Target, putative gem-associated protein 7 from Aspidochirotida (possibly a single domain): MNPNVNNTDQEDRAFLRRRFLQCLVAQRNEAAVFRMHNGLVVNAKFGTMDIDFLRIHVSALETPMGIVPEAIIRTRDIISFAFPSTP

Starting binder, a 122-residue nanobody: QVQLVESGGGLVQPGGSLRLSCAASGFTFNDHQMGWYRQAPGKQRELVARFSRGGNPNYADSVKGRFTISGDNAKNTVYLQMNSLKPEDTAVYYCNAEEDGELLSGIGFLYWGQGTQVTVSS

The site centred on the target strand containing Ile72 and Arg74, whose backbone was hydrogen-bonded to the binder's CDR3 loop. Beside it, CDR3 side chains covered a largely hydrophobic target surface that included Leu40, Val42, Leu61, Thr63, Val68 and Ile73, while the binder's framework reached target Asp50, His57 and Glu70. Residues were numbered sequentially along each chain, without an antibody scheme. All structures and outcomes came from computation, and no affinity was measured. Each mutant was made from, and compared with, the best design so far, termed the template.

With Ile107 changed to Ser, the binder was predicted to bind the target less well. In the template, this CDR3 residue rested against target Val42, Leu61 and Ile73. The mutant could not be placed reliably, plausibly because a small polar side chain could not cover that hydrophobic patch. Ile107 was retained.

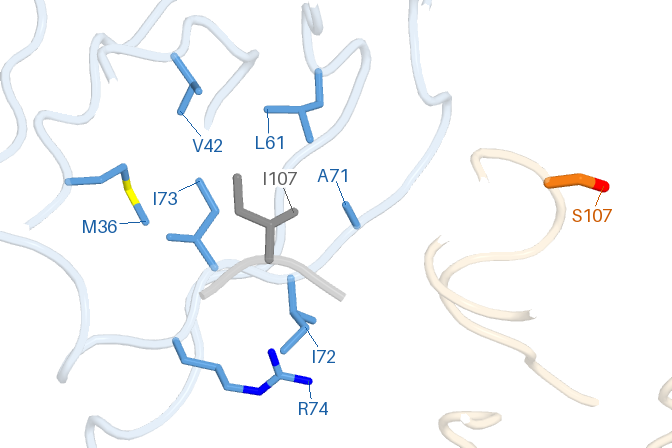
Ile107 to Ser, laid onto the template's pose, with the old side chain in gray, the new one in orange and target residues, including Val42, Leu61 and Ile73, in blue. In every panel, a dashed line is a polar contact in that particular model; the description keeps to bonds found in a majority of the models.

Changing Glu102 to Met in CDR3 rendered the modelled binder about as sticky toward the target as before. The glutamate had formed a salt bridge with target Arg74, whereas methionine found no lasting partner. The charge pair therefore appeared to contribute little, as is common for salt bridges exposed to water. The template was unchanged.

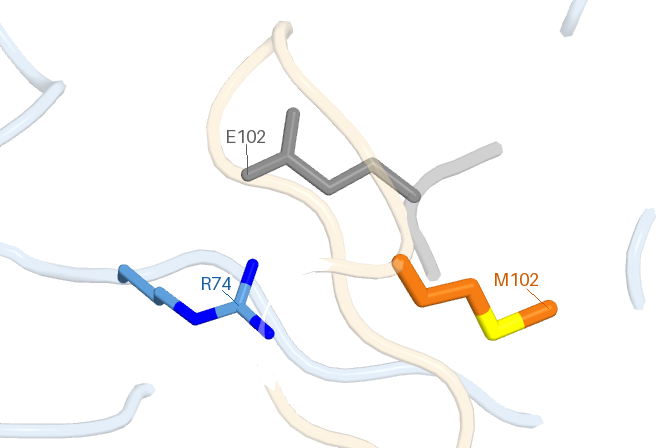
Glu102 to Met, shown with target Arg74.

Introducing Ser105 to Gly into CDR3 decreased the predicted affinity. The serine had only grazed target Met36 and Asn38, yet the mutant had no well-defined binding mode. Such light contacts did not explain the loss, although glycine may have made the loop too flexible. Ser105 was kept.

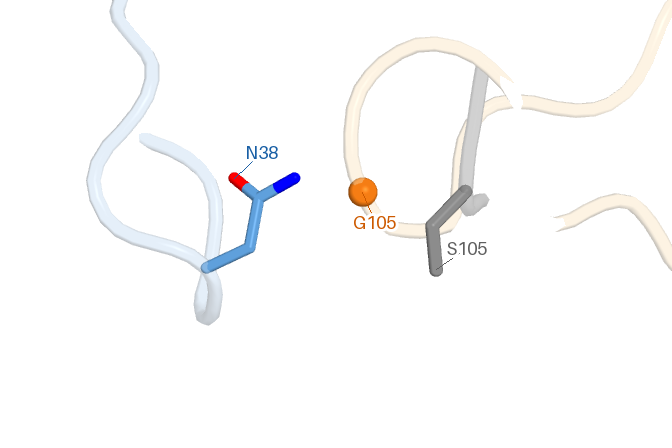
Ser105 to Gly, shown with target Asn38.

For the mutant combining Arg53 to Ser in CDR2 with Leu103 to Val and Ile107 to Pro in CDR3, computed binding was weaker than the template's. Arg53 had lain near the like-charged target Arg76, and Leu103 against target Thr63, Met65 and Val68. No dependable pose emerged, and the mutant was dropped. Losing Ile107 was a plausible cause, given the serine result and proline's tendency to disrupt strand pairing, but its effect was not isolated.

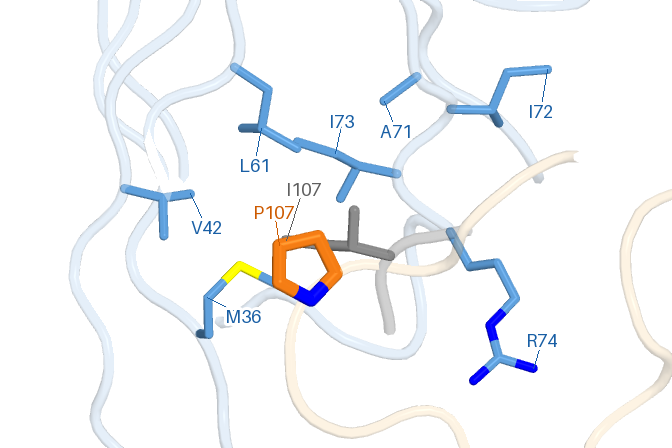
Ile107 to Pro, shown with target Val42, Leu61, Ile73 and their neighbours.

Carrying Glu98 to Ser, Ser105 to Asp and Gly106 to Arg, all in CDR3, the binder was expected to bind less readily. Glu98 had contacted target Ile72 and formed a salt bridge with target Arg74, whose backbone paired with that of binder Gly106. The mutant's placement was uncertain. A bulky arginine may have crowded the paired backbones, though any of the substitutions could have contributed, and none was kept.

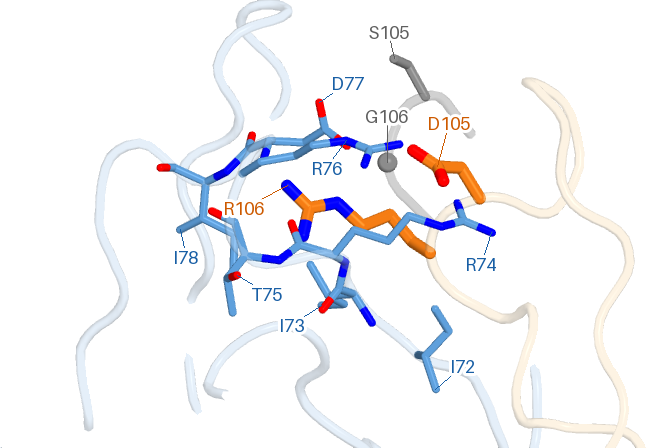
Gly106 to Arg and Ser105 to Asp, laid onto the template's pose beside target Ile72 through Ile78.

Judged against the template, the Asn58 to Thr mutant had a firmer predicted hold on the target. Both residues at this CDR2 position merely brushed target Asp52, so the contacts offered no explanation for the gain. This mutant became the template.

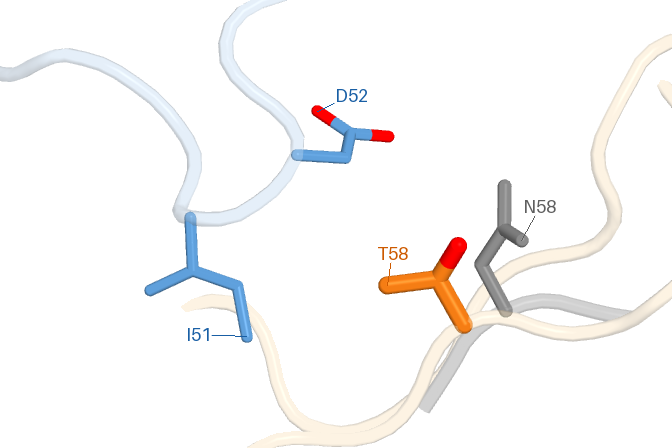
Asn58 to Thr, shown with target Ile51 and Asp52.

When Leu104 to Thr, Ser105 to Asp and Gly106 to Leu were made together in CDR3, the binder was predicted to bind far worse. Leu104 had leaned on target Leu40, Ser105 had skimmed target Met36 and Asn38, and Gly106 had bonded to the target backbone at Arg74. No reliable complex was obtained. Reduced hydrophobic cover, a new charge and crowding at the strand were all possible causes, and the template stood.

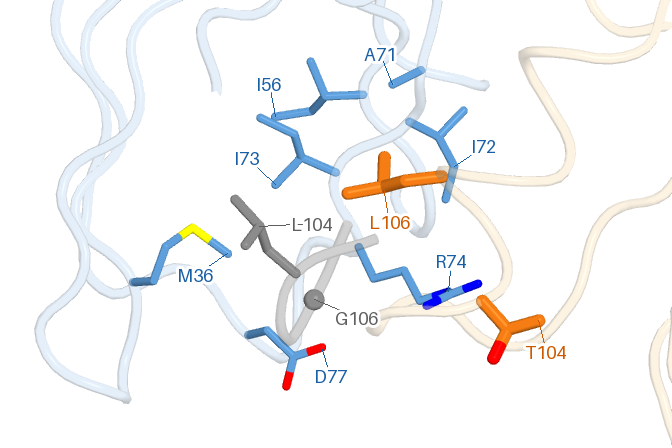
Gly106 to Leu and Leu104 to Thr, laid onto the template's pose near target Met36, Ile73, Arg74 and Asp77.

Together, Gly101 to Pro, Leu104 to Tyr and Gly108 to Thr in CDR3 rendered the modelled binder far stickier toward the target. Tyr104 lay against target Leu40 and Thr63, where the template's leucine had engaged only Leu40. Thr108 preserved the backbone hydrogen bond to target Ile72, and Pro101 gave up a faint contact with target Arg74.

The pose also shifted. Binder Ile107 reached target Met36, binder Phe109 reached target Leu61, and binder Leu110 gained a backbone hydrogen bond to target Glu70, while framework Tyr37 left target Asp50 and His57. Replacing two glycines may have stiffened the loop in a shape suited to longer strand pairing, but no substitution could be credited alone. All three were carried forward.

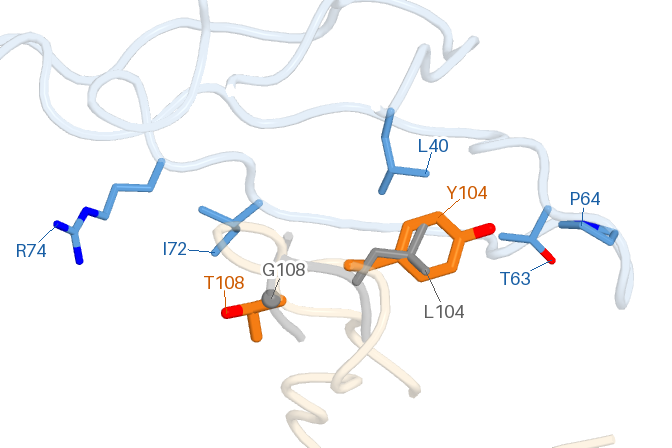
Leu104 to Tyr and Gly108 to Thr, shown with target Leu40, Thr63, Pro64, Ile72 and Arg74.

Computed binding for the CDR3 combination of Ser105 to Thr, Thr108 to Ser and Phe109 to Ser was far weaker than the template's. Phe109 had covered target Leu61, Thr63 and Val68, whereas Ser109 made only glancing contacts. The binder moved, losing the backbone bond from Gly106 to target Arg74 and packing against target Thr63 and Met36. Thr105 met target Leu40, Ser108 hydrogen-bonded to target Arg74 and binder Tyr37 regained its partners, but these gains apparently did not compensate. Removal of the aromatic ring was a likely contributor, and the mutant was discarded.

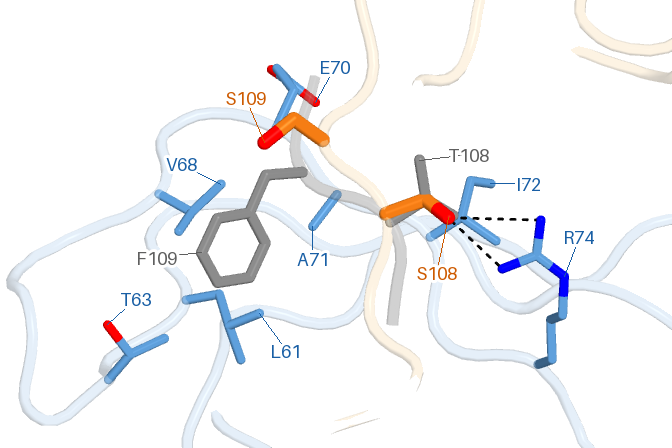
Phe109 to Ser and Thr108 to Ser, shown with target residues including Leu61, Thr63, Val68 and Arg74.

Introducing Pro57 to Ile into CDR2 left the predicted affinity essentially unchanged. Neither residue made a persistent contact with the target, which was consistent with the neutral result. Pro57 was retained.

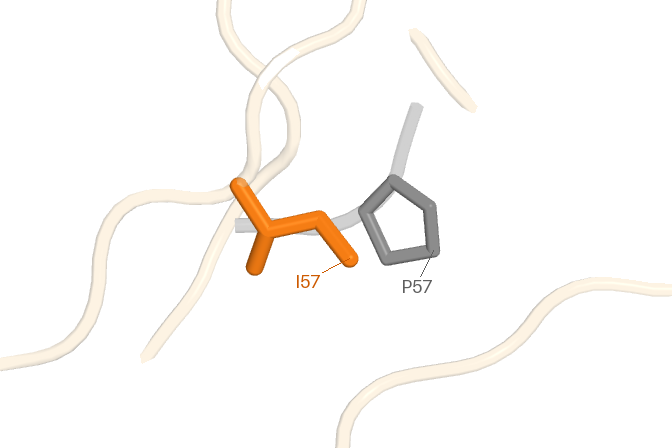
Pro57 to Ile, with no target residue close enough to be drawn.

With Leu110 changed to Asn in CDR3, the binder was expected to bind less readily. Asparagine maintained both the backbone hydrogen bond and the packing with target Glu70, but lost the leucine's contact with target Ile72. This suggested that hydrophobic cover across the paired strands mattered in addition to the backbone bond. Leu110 was kept.

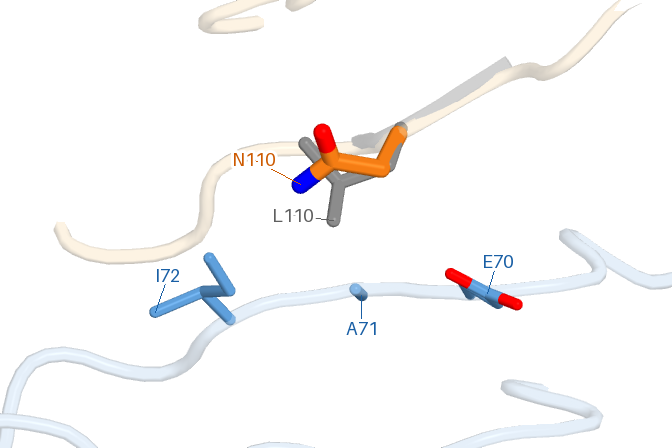
Leu110 to Asn, shown with target Glu70, Ala71 and Ile72.

Relative to the template, the Glu99 to Leu mutant had a firmer computed hold on the target. This CDR3 position had no stable target contact before or after, so the contacts did not account for the gain, although an effect on loop conformation was conceivable. Leu99 entered the template.

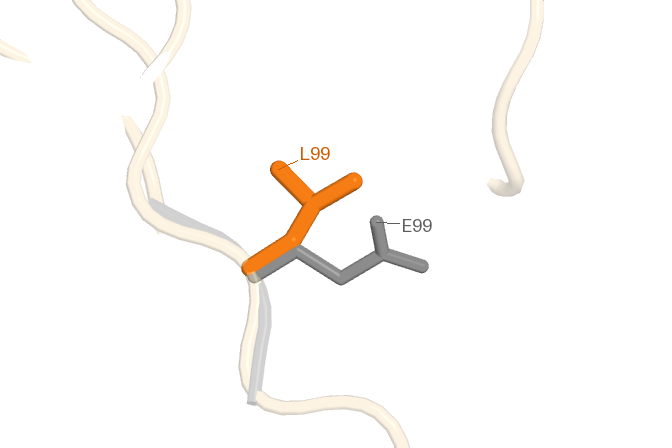
Glu99 to Leu, with no target residue near enough to be shown.

With Leu103 to Phe, Gly106 to Ser and Leu110 to Arg in CDR3, the binder was predicted to bind far worse. Position 103 stayed at the fringe of target Leu40. Ser106 kept its backbone bond and added a hydrogen bond to target Asp77, while Arg110 kept the leucine's contacts and added a salt bridge to target Glu70. Binder Ile107 lost target Met36, but overall the contacts explained little of so large a decline. The new polar pairs may not have repaid the cost of shedding water. The mutant was not adopted.

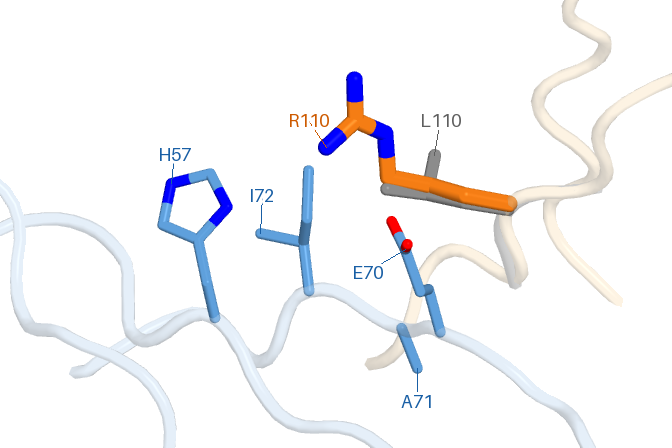
Leu110 to Arg, shown with target His57, Glu70, Ala71 and Ile72.

Made again, now on the template containing Leu99, Pro57 to Ile rendered the modelled binder neither appreciably more nor less sticky. As before, neither side chain engaged the target steadily from this CDR2 position, and the template was left as it was.

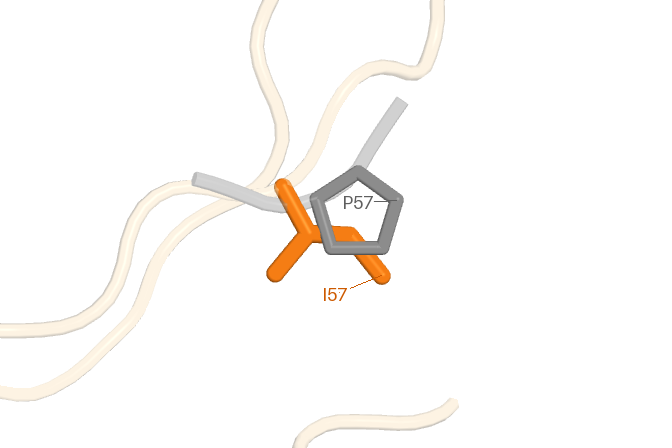
Pro57 to Ile, with no target residue within drawing distance.

Introducing Ser105 to Ala, Thr108 to Ile and Phe109 to Trp into CDR3 greatly decreased the predicted affinity. Ala105 remained in light contact with target Met36 and Asn38, and Ile108 added packing against target Ile72 and Arg74. Trp109, however, kept target Val68 while losing Leu61 and Thr63. Binder Ile107 exchanged target Met36 and Ile73 for Leu61, binder Tyr111 lost target Pro69, and binder Glu98 gained a salt bridge to target Arg55. The larger side chains may have unseated the loop from the hydrophobic surface, though their effects were not separated. None of the substitutions was kept.

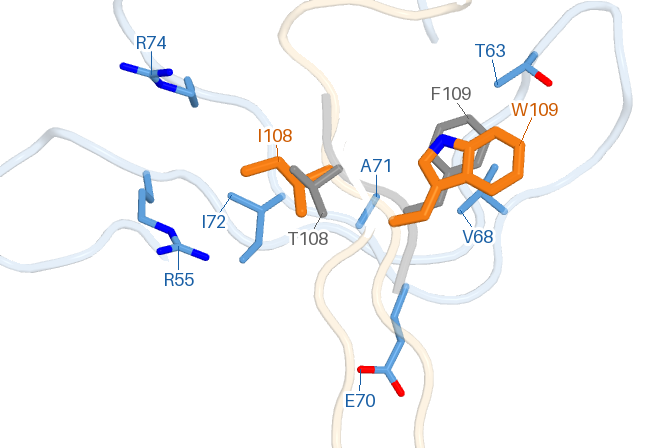
Phe109 to Trp and Thr108 to Ile, shown with target residues including Thr63, Val68, Ile72 and Arg74.

Judged against the template, the mutant bearing Leu103 to Phe, Thr108 to Tyr and Tyr111 to Pro in CDR3 had a far looser predicted hold. Thr108 had paired with the backbone of target Ile72, Tyr111 had rested on target Val68 and Pro69, and Leu103 had made only marginal contacts. The mutant could not be positioned with confidence. Excess bulk at 108, or a proline replacing the aromatic ring at 111, could have disturbed the pairing. The template was retained.

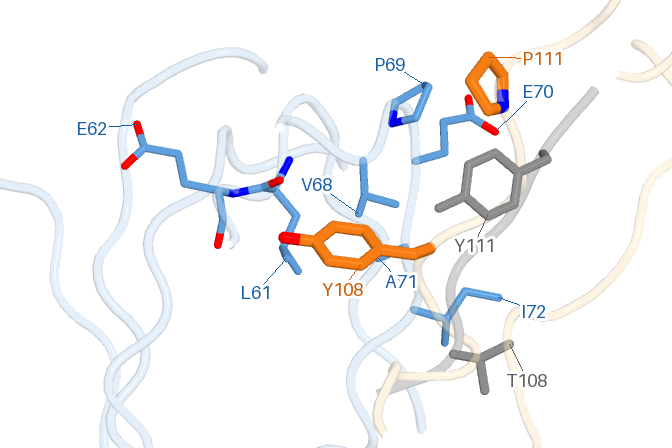
Thr108 to Tyr and Tyr111 to Pro, laid onto the template's pose near target Leu61, Val68, Pro69 and Ile72.

The best design overall carried Asn58 to Thr, Glu99 to Leu, Gly101 to Pro, Leu104 to Tyr and Gly108 to Thr. It was predicted to bind far better than the starting nanobody, and its interface was modelled with confidence.

Final binder: QVQLVESGGGLVQPGGSLRLSCAASGFTFNDHQMGWYRQAPGKQRELVARFSRGGNPTYADSVKGRFTISGDNAKNTVYLQMNSLKPEDTAVYYCNAELDPELYSGITFLYWGQGTQVTVSS

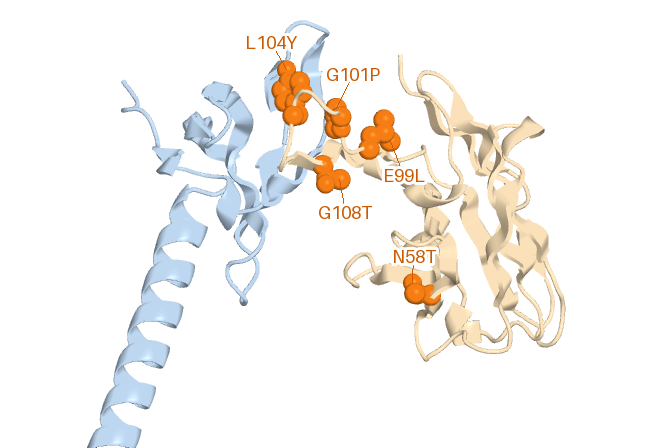
The whole final complex, with the target in pale blue, the binder in pale orange and the side chains that differ from the start as orange spheres.

The predictions favored a CDR3 that ran alongside the target strand, with the backbones of binder Gly106, Thr108 and Leu110 bonded to target Arg74, Ile72 and Glu70, respectively. Around this pairing they favored aliphatic side chains at binder Ile107, against target Met36, Val42 and Ile73, and at Leu110, against target Ile72. Single substitutions supported both. Aromatic residues, tested only in combinations, covered the adjoining surface: Tyr104 on target Leu40 and Thr63, Phe109 on target Leu61, Thr63 and Val68, and Tyr111 on target Val68 and Pro69. Framework Trp112 added a hydrogen bond to target Glu70. Binder Thr58, Leu99 and Ser105 were also preferred, despite little or no direct contact.

The predictions disfavored small polar replacements at binder positions 107 and 110, and glycine at 105. Every combination that replaced Gly106, Phe109 or Tyr111, or exchanged Thr108 for another residue, also fared worse. Added salt bridges and side-chain hydrogen bonds did not rescue predicted binding in mutants that disturbed the backbone pairing or its hydrophobic cover.